A patch of beta strands and loops, with greasy and aromatic side chains lying among charged ones, poses a mixed chemical problem: a binder must cover the nonpolar surface while finding partners for the polar groups it buries. Here the patch belongs to a DUF2917 domain-containing protein from unclassified Chloroflexota, possibly just one domain of it, and the binder is a nanobody. Structures and effects alike come from comparing computer predictions, not from measurement.

Target sequence: MNLITRTPRIELLLRRNQLLNLENAQPRMAIECKDGVLWVTVSGDNRDHMIFAGQRFNPVKGNKVIVQALKDSNLDIEEN

Starting nanobody: QVQLVESGGGLVQAGGSLRLSCAASGLTGNPKWSGWFRQAPGKEREFVAAIFSDGRTEYADSVKGRFTISRDNSKNTQYLQMNSLKPEDTAVYYCAANVNYDYPVAVPIDYWGQGTQVTVSS

Folding the sequences together gives this model.
């Protein structure tokens, strides 16, 4: 019997001004902001990304993603 | 072509108030959200406040209770009322907006203003 599992969803709380550094991020990674405000930068992308409550973000460039909570924030990270 | 133009910056003593304006030209319709960011010399740009088309607002914790964002859609203009200013609020303030904001999918910020200097002296 073969089991096939998806990468689990990771639920995180970031306090205001905490940084989350995601190195080796996969192209299928998604970040969902459940509450709060996130500022996201991606290696190789010179544009700023704001993620508000109820929004998702998929970094398609680069494999280094930095997430900064601009206020206390709840987020999910999943890979498909 | 869309342009965002900030105004209302200046020098003010600590405890004072300023009101910033961000006028948009070339927009067809209202932005899905618009907001303010700031950058002090030698520091990274930081989020200040945002207002959505449904009237919801978000604030950085450092300004909550002191700053108020509002929008007049008839003038395509948003405002940031800054009260109880502190020297730490000294920065260039930039307005920003997304008109092609597809909630729930985040996209890069579409438009930035040129910035207006706010200086708060102790």
């Amino acid at each position: 019997m073969n089991l096939i599992t998806r990468t689990p969803r990771i639920e995180l709380l970031l306090r205001r001004n905490q940084l989350l550094n995601l190195e080796n991020a996969q192209p299928r990674m998604a970040i969902e902001c459940k509450d709060g405000v996130l500022w996201v930068t991606v290696s190789g992308d010179n544009r700023d990304h704001m993620i508000f409550a109820g929004q998702r973000f998929n970094p398609v460039k680069g494999n280094k993603v930095i997430v900064q909570a601009l206020k206390d924030s709840n987020l999910d990270i999943e890979e498909n | 072509q869309v342009q965002l133009v900030e105004s209302g910056g200046g020098l003010v003593q600590a405890g004072g108030s300023l009101r910033l304006s961000c006028a948009a030209s070339g927009l067809t319709g209202n932005p899905k959200w618009s907001g303010w960011f700031r950058q002090a010399p030698g520091k990274e740009r930081e989020f200040v406040a945002a207002i959505f088309s449904d009237g919801r607002t978000e604030y950085a914790d450092s300004v909550k209770g002191r700053f108020t964002i509002s929008r007049d859609n008839s003038k395509n203009t948003q405002y940031l009322q800054m009260n109880s200013l502190k020297p730490e609020d000294t920065a260039v303030y930039y307005c920003a907006a997304n008109v092609n904001y597809d909630y729930p999918v985040a996209v890069p910020i579409d438009y930035w203003g040129q910035g207006t200097q706010v200086t708060v002296s102790s």

Numbering runs sequentially along each chain, not by an antibody scheme. The starting nanobody lays its CDR3 loop along the target's strands, while CDR2 and the framework meet neighbouring side chains. Every swap is made in the nanobody's current lead, the best design so far.

Q: What does p.Pro108Tyr + p.Ile109Arg do? In CDR3, Pro108 rests on target Arg47 and His49, while Ile109 covers target Met50 and shares a backbone hydrogen bond with target Asp48.

A: Predicted binding is essentially unchanged, and the starting design stays the lead. The pose shifts: Tyr108 finds no steady partner, Arg109 sits near the like-charged target Arg47, and Ala106 loses its backbone bond to target Arg56. New contacts from nanobody Asp110 and Trp112 to target Met50 may compensate.

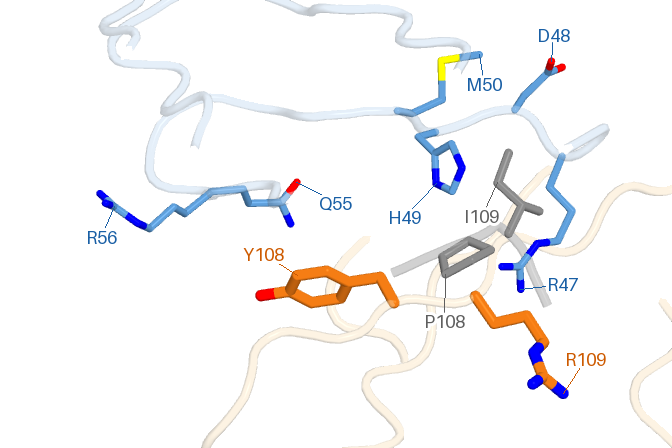
Swaps p.Pro108Tyr + p.Ile109Arg near target Arg47, Asp48, His49 and Met50, with old side chains gray, new ones orange and target residues blue. Dashes in these pictures mark polar contacts in a single prediction; a bond that most other predictions lack is treated as absent in the text.

Q: How does p.Phe52Tyr + p.Pro104Ala fare? Nanobody Phe52, in CDR2, lies against the target's own Phe52, and Pro104, in CDR3, bonds backbone to backbone with target Arg56.

A: The modelled interface deteriorates, and the pair is dropped. No reliable pose emerges, so neither the added hydroxyl nor the loss of proline's rigidity can be singled out.

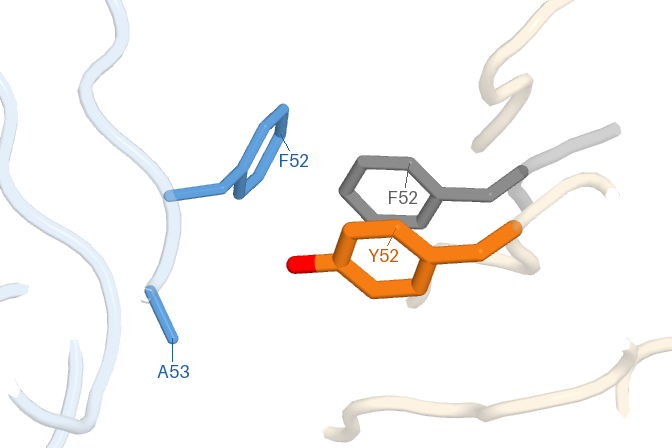
Swap p.Phe52Tyr beside target Phe52 and Ala53.

Q: What about p.Ala106Ile? This CDR3 alanine nestles against target Ile51 and Gln55 and forms a backbone hydrogen bond with target Arg56.

A: Predicted binding is reduced, and alanine stays. The nanobody cannot be placed with confidence. A branched side chain may be too bulky where the two backbones approach so closely.

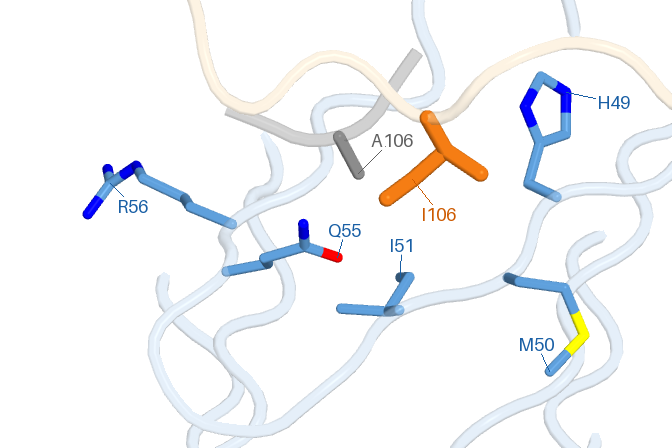
Swap p.Ala106Ile among target His49, Met50, Ile51, Gln55 and Arg56.

Q: What follows from p.Gly29Ser + p.Asn98Ser? Neither Gly29 in CDR1 nor Asn98 in CDR3 touches the target steadily.

A: The modelled interface improves, and this design becomes the current lead. Neither serine makes steady contact either, but nanobody Val107 now leans on target Phe52. An indirect effect on loop shape is plausible, though the swaps' separate roles are unknown.

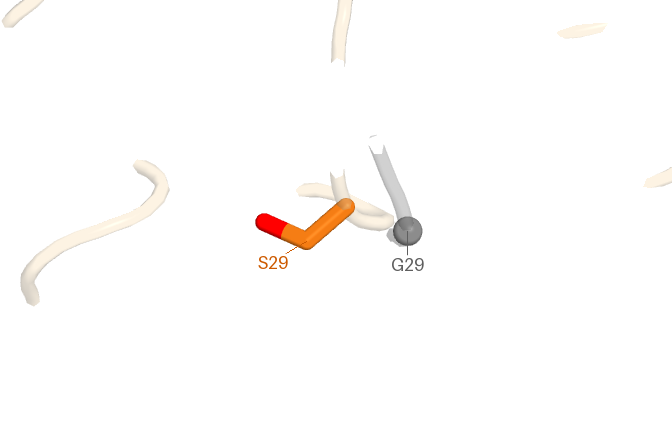
Swap p.Gly29Ser, with the old binder laid onto the new pose and no target residue close enough to draw.

Q: What is the effect of p.Pro104Gly, at the proline whose backbone bonds to target Arg56?

A: This swap reduces predicted binding and is discarded. Gly104 only grazes target Gln55 and Arg56, and nanobody Glu58 and Val107 leave target Phe52, although other contacts form. Proline probably holds the loop in a bonding shape that flexible glycine does not maintain.

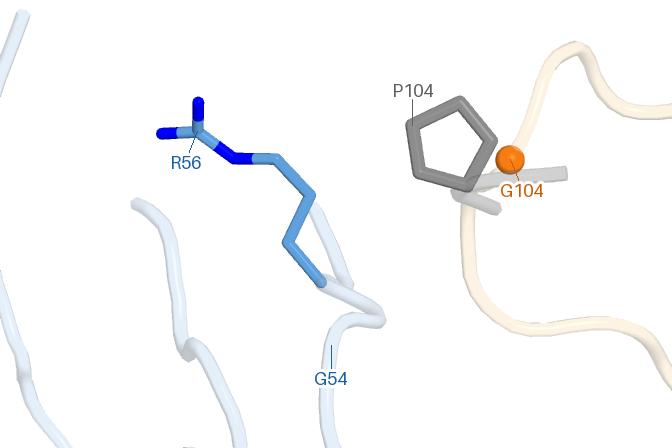
Swap p.Pro104Gly near target Gly54 and Arg56.

Q: How does p.Ala106Gly turn out? In the current lead, Ala106 touches target Phe57 and keeps its backbone bond to target Arg56.

A: The modelled interface deteriorates, so the lead stands. Gly106 merely brushes target Met50, Gln55 and Arg56, without that bond. Since isoleucine also does worse, this spot seems to suit a methyl group, which offers some packing and backbone restraint with little bulk.

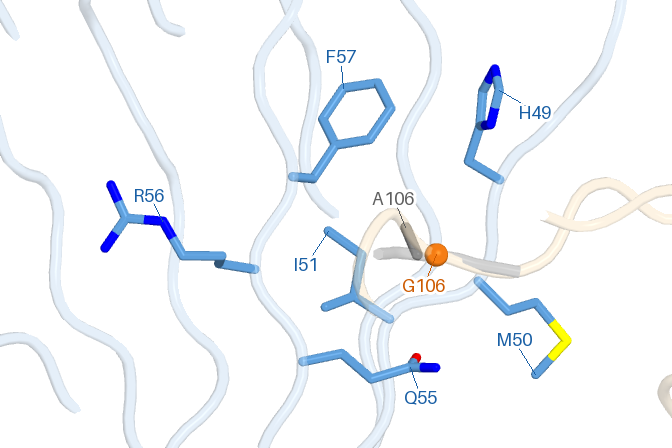
Swap p.Ala106Gly near target His49, Met50, Ile51, Gln55, Arg56 and Phe57.

Q: What happens with p.Phe52Gln + p.Pro104Gln? The nanobody's phenylalanine meets target Phe52, and its proline pairs with the backbone of target Arg56.

A: Predicted binding is reduced, and neither swap is kept. Gln52 still reaches target Phe52, but nanobody Phe47 and Val107 lose that ring, and Gln104 has no steady partner. A loosened nonpolar cluster and the missing backbone bond could both contribute.

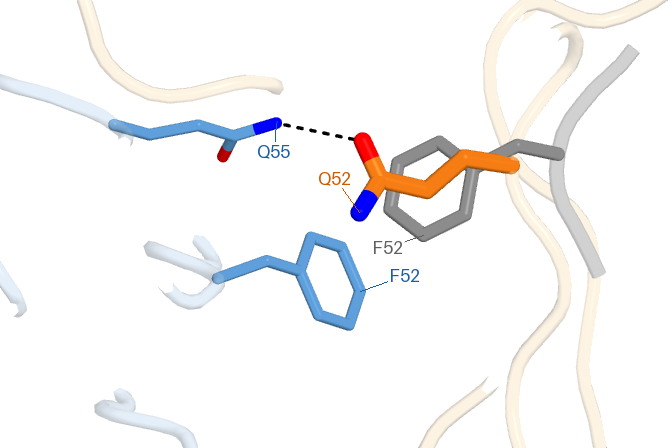
Swap p.Phe52Gln beside target Phe52 and Gln55.

Q: Where does p.Tyr101Ser + p.Tyr103Arg lead? In CDR3, Tyr101 lies against target Gln55 and hydrogen-bonds to it, while Tyr103 skims target Gly54.

A: It leads to a deterioration of the modelled interface and is set aside. Neither new residue holds the target, and nanobody Val107 slips off target Phe52, though nanobody Arg56 gains a bond to the backbone of target Ala53. Serine is probably too short to replace tyrosine's reach.

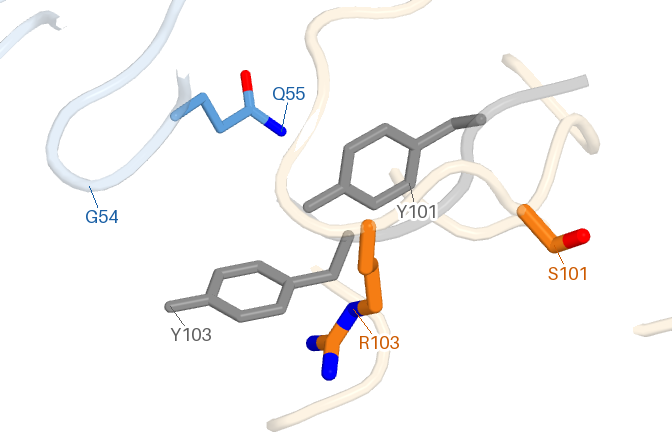
Swaps p.Tyr101Ser + p.Tyr103Arg near target Gly54 and Gln55.

Q: And p.Tyr101Ser + p.Val105Ile? Tyr101 bonds to target Gln55, whereas its CDR3 neighbour Val105 lightly touches target Gln55 and Arg56.

A: Predicted binding is reduced, leaving the lead in place. Ser101 is out of contact and Ile105 only grazes target Arg56. Nanobody Val107 loses its backbone bond to target Met50, and Asp110 its salt bridge to target Arg47, suggesting a disturbance that spreads along the loop.

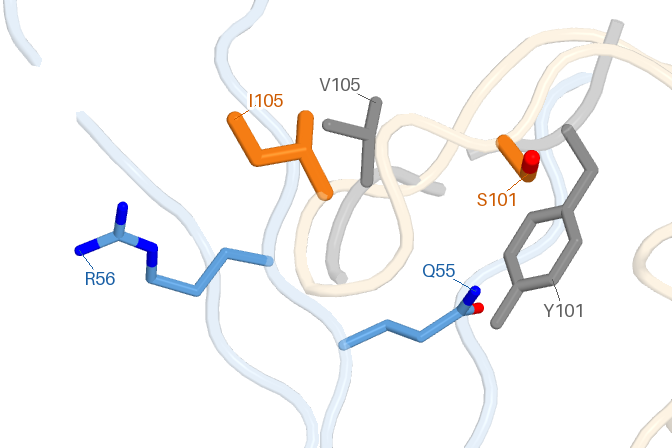
Swaps p.Tyr101Ser + p.Val105Ile near target Gln55 and Arg56.

Q: What comes of p.Tyr101Arg + p.Tyr103Arg, replacing the tyrosine bonded to target Gln55 and the one skimming target Gly54?

A: Here the modelled interface deteriorates, and both tyrosines stay. Neither arginine settles on the target, and nanobody Glu58 and Val107 lose target Phe52. Length and hydrogen-bonding ability alone seem not to replace the rings, and extra positive charge may be unwelcome near target Arg56.

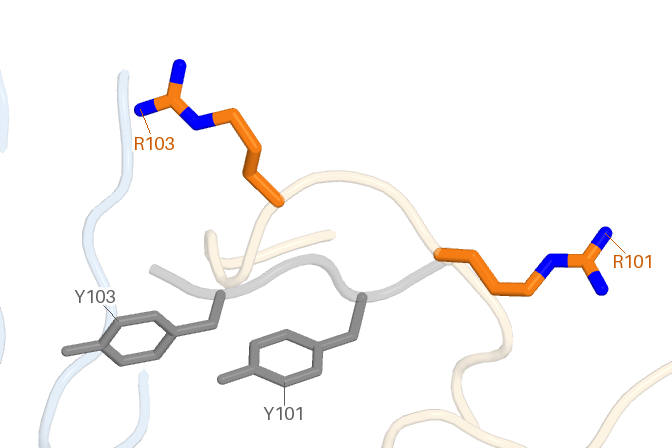
Swaps p.Tyr101Arg + p.Tyr103Arg, with the old binder laid onto the new pose and no target residue close enough to draw.

Q: How does p.Tyr101Ser + p.Pro104Gly compare? The original residues hydrogen-bond to target Gln55 and the backbone of target Arg56, respectively.

A: With predicted binding reduced, the design is not retained. Both bonds disappear, and Gly104 just brushes target Arg56. The glycine swap is unfavorable by itself, so serine's share is uncertain.

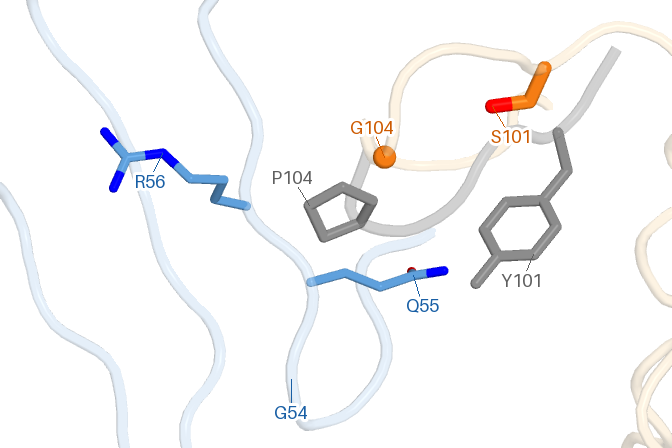
Swaps p.Tyr101Ser + p.Pro104Gly near target Gly54, Gln55 and Arg56.

Q: What does p.Ala50Val + p.Tyr101Met bring? Ala50, in CDR2, sits against target Phe52, and Tyr101 engages target Gln55.

A: The modelled interface deteriorates, and the lead is retained. Val50 still meets target Phe52, but nanobody Phe47 and Glu58 no longer do, and the salt bridge from nanobody Asp61 to target Lys71 goes. Met101 makes only glancing contact. Valine may crowd the cluster, while methionine lacks tyrosine's hydroxyl.

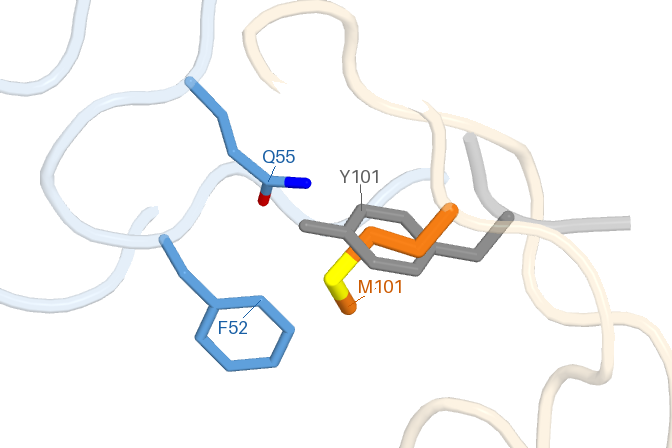
Swap p.Tyr101Met near target Phe52 and Gln55.

Q: What results from p.Phe52Tyr + p.Ile109Ala? Nanobody Phe52 touches target Phe52, while Ile109 covers target Met50 and bonds to the backbone of target Asp48.

A: Predicted binding is sharply reduced, and the swaps are abandoned. There is no trustworthy pose to interpret. Alanine would cover less of the methionine and tyrosine adds polarity to a greasy cluster, but either explanation is conjecture.

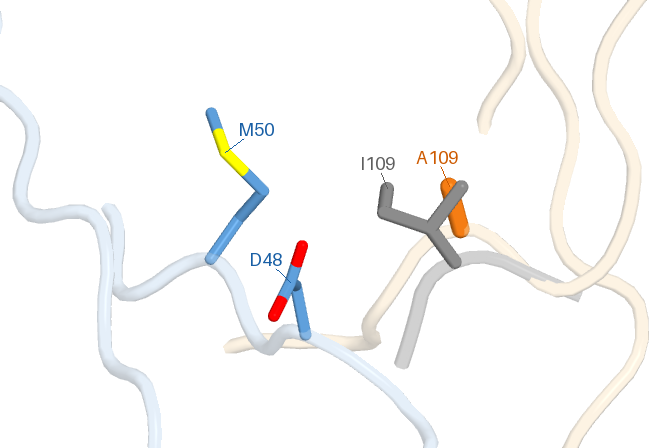
Swap p.Ile109Ala near target Asp48 and Met50, with the variant laid onto the earlier design's pose.

Q: What about p.Ile109Ala + p.Asp110Arg? Ile109 contacts target Asp48 and Met50, and Asp110, next in CDR3, forms a salt bridge with target Arg47.

A: The modelled interface deteriorates greatly, so the lead holds. Again the placement is unreliable. Trimming a hydrophobic side chain while turning a charge attraction into a repulsion is a plausible cause, though the two effects cannot be separated.

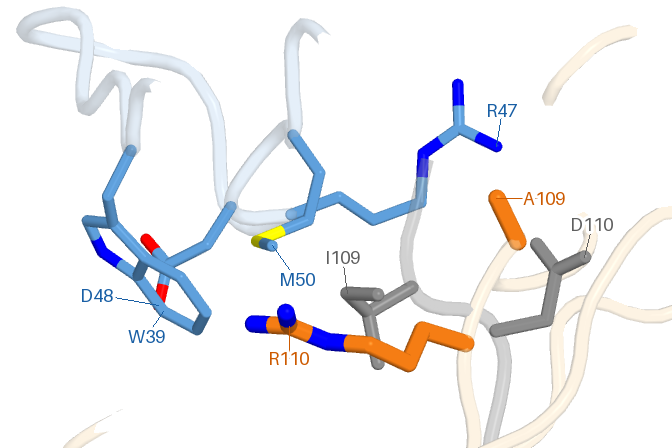
Swaps p.Ile109Ala + p.Asp110Arg near target Trp39, Arg47, Asp48 and Met50, with the variant laid onto the earlier design's pose.

Q: How does p.Val105Leu fare, at a residue in light contact with target Gln55 and Arg56?

A: Predicted binding is improved, and Leu105 joins the current lead. Its own contacts remain faint, while nanobody Arg56, in CDR2, gains a hydrogen bond to the backbone of target Ala53. That bond also appears in an unfavorable design above, so the contacts do not fully explain the gain.

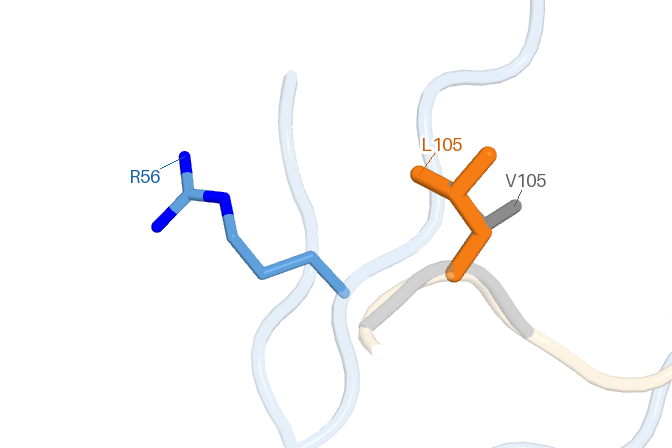
Swap p.Val105Leu beside target Arg56.

Q: What does p.Phe52Ile + p.Leu105Val do? Nanobody Phe52 rests on target Phe52, and Leu105 brushes target Gln55 and Arg56.

A: The modelled interface deteriorates, and the lead keeps both residues. Ile52 still touches target Phe52, but nanobody Phe47 and Glu58 lose it, and Asp61 loses its salt bridge to target Lys71. Val105 makes the same light contacts as leucine. Undoing the favorable leucine swap probably costs something, so isoleucine cannot take all the blame.

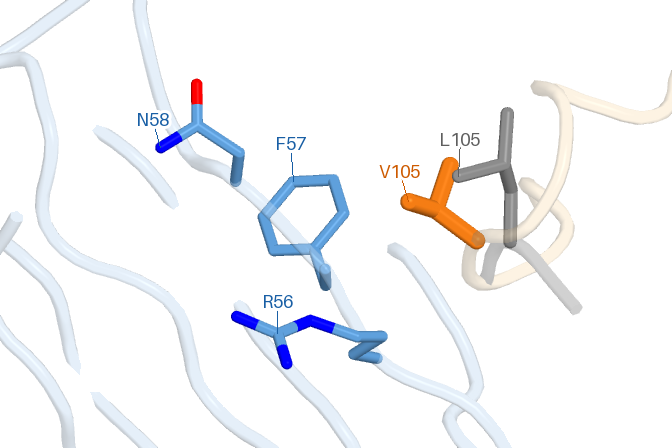
Swap p.Leu105Val near target Arg56, Phe57 and Asn58.

Q: How does p.Asn100Thr + p.Asp102Glu turn out? In CDR3, Asn100 grazes target Arg47, and Asp102 has no steady target contact.

A: The modelled interface improves, and both swaps enter the lead. Thr100 hydrogen-bonds to target Arg47, while Glu102 remains without a partner. The new bond is a likely contributor, but neither swap is tested alone.

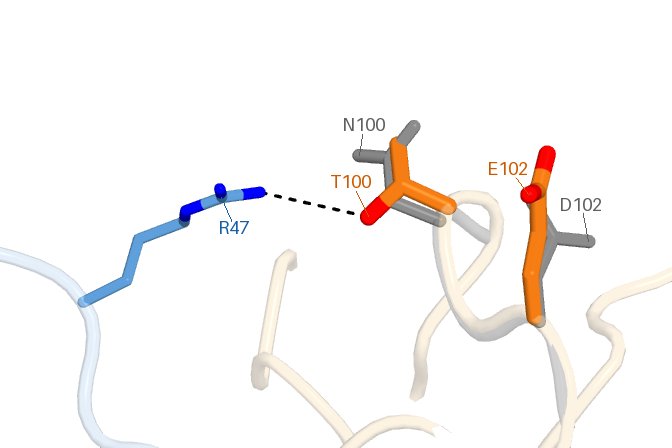
Swaps p.Asn100Thr + p.Asp102Glu near target Arg47.

The best design overall carries p.Gly29Ser + p.Asn98Ser + p.Asn100Thr + p.Asp102Glu + p.Val105Leu. Its predicted binding is greatly improved over the start, although the modelled interface is only moderately confident.

Final nanobody: QVQLVESGGGLVQAGGSLRLSCAASGLTSNPKWSGWFRQAPGKEREFVAAIFSDGRTEYADSVKGRFTISRDNSKNTQYLQMNSLKPEDTAVYYCAASVTYEYPLAVPIDYWGQGTQVTVSS

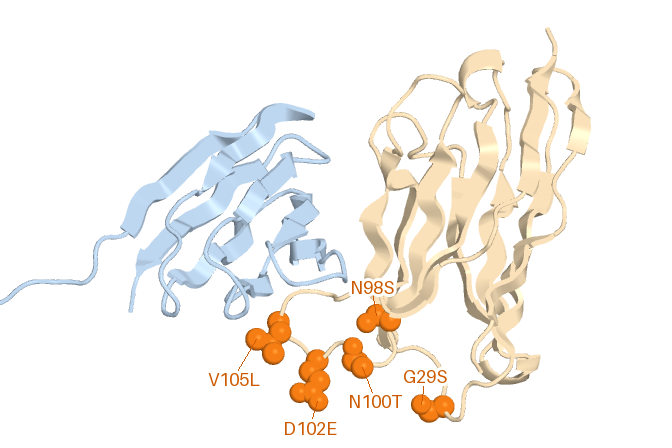
The whole final complex, with the target pale blue, the nanobody pale orange and side chains that differ from the start as orange spheres.

Q: What does this target want from a binder?

A: The predictions favor a CDR3 that pairs with the target's backbone: nanobody Pro104 and Ala106 with target Arg56, Val107 with target Met50, and Ile109 with target Asp48. That loop does best with rigid proline at 104, leucine at 105 and small alanine at 106. Nonpolar side chains carry the rest of the core, with nanobody Trp33, Phe47, Ala50, Phe52 and Val107 around target Phe52, and Phe37, Ile109 and Trp112 on target Trp39.

Polar partners complete the modelled site. Nanobody Tyr101 bonds to target Gln55, Thr100 and Asp110 meet target Arg47, and acidic Glu58 and Asp61 face target Lys71.

The clearest swaps to avoid are glycine at nanobody position 104 or 106 and isoleucine at 106. The predictions also disfavor replacing nanobody Phe52 or Tyr101, shrinking Ile109 and reversing the charge of Asp110, though that evidence comes only from paired swaps. The predicted gains come from modest changes at the edge of the interface or away from it, with the core residues left in place.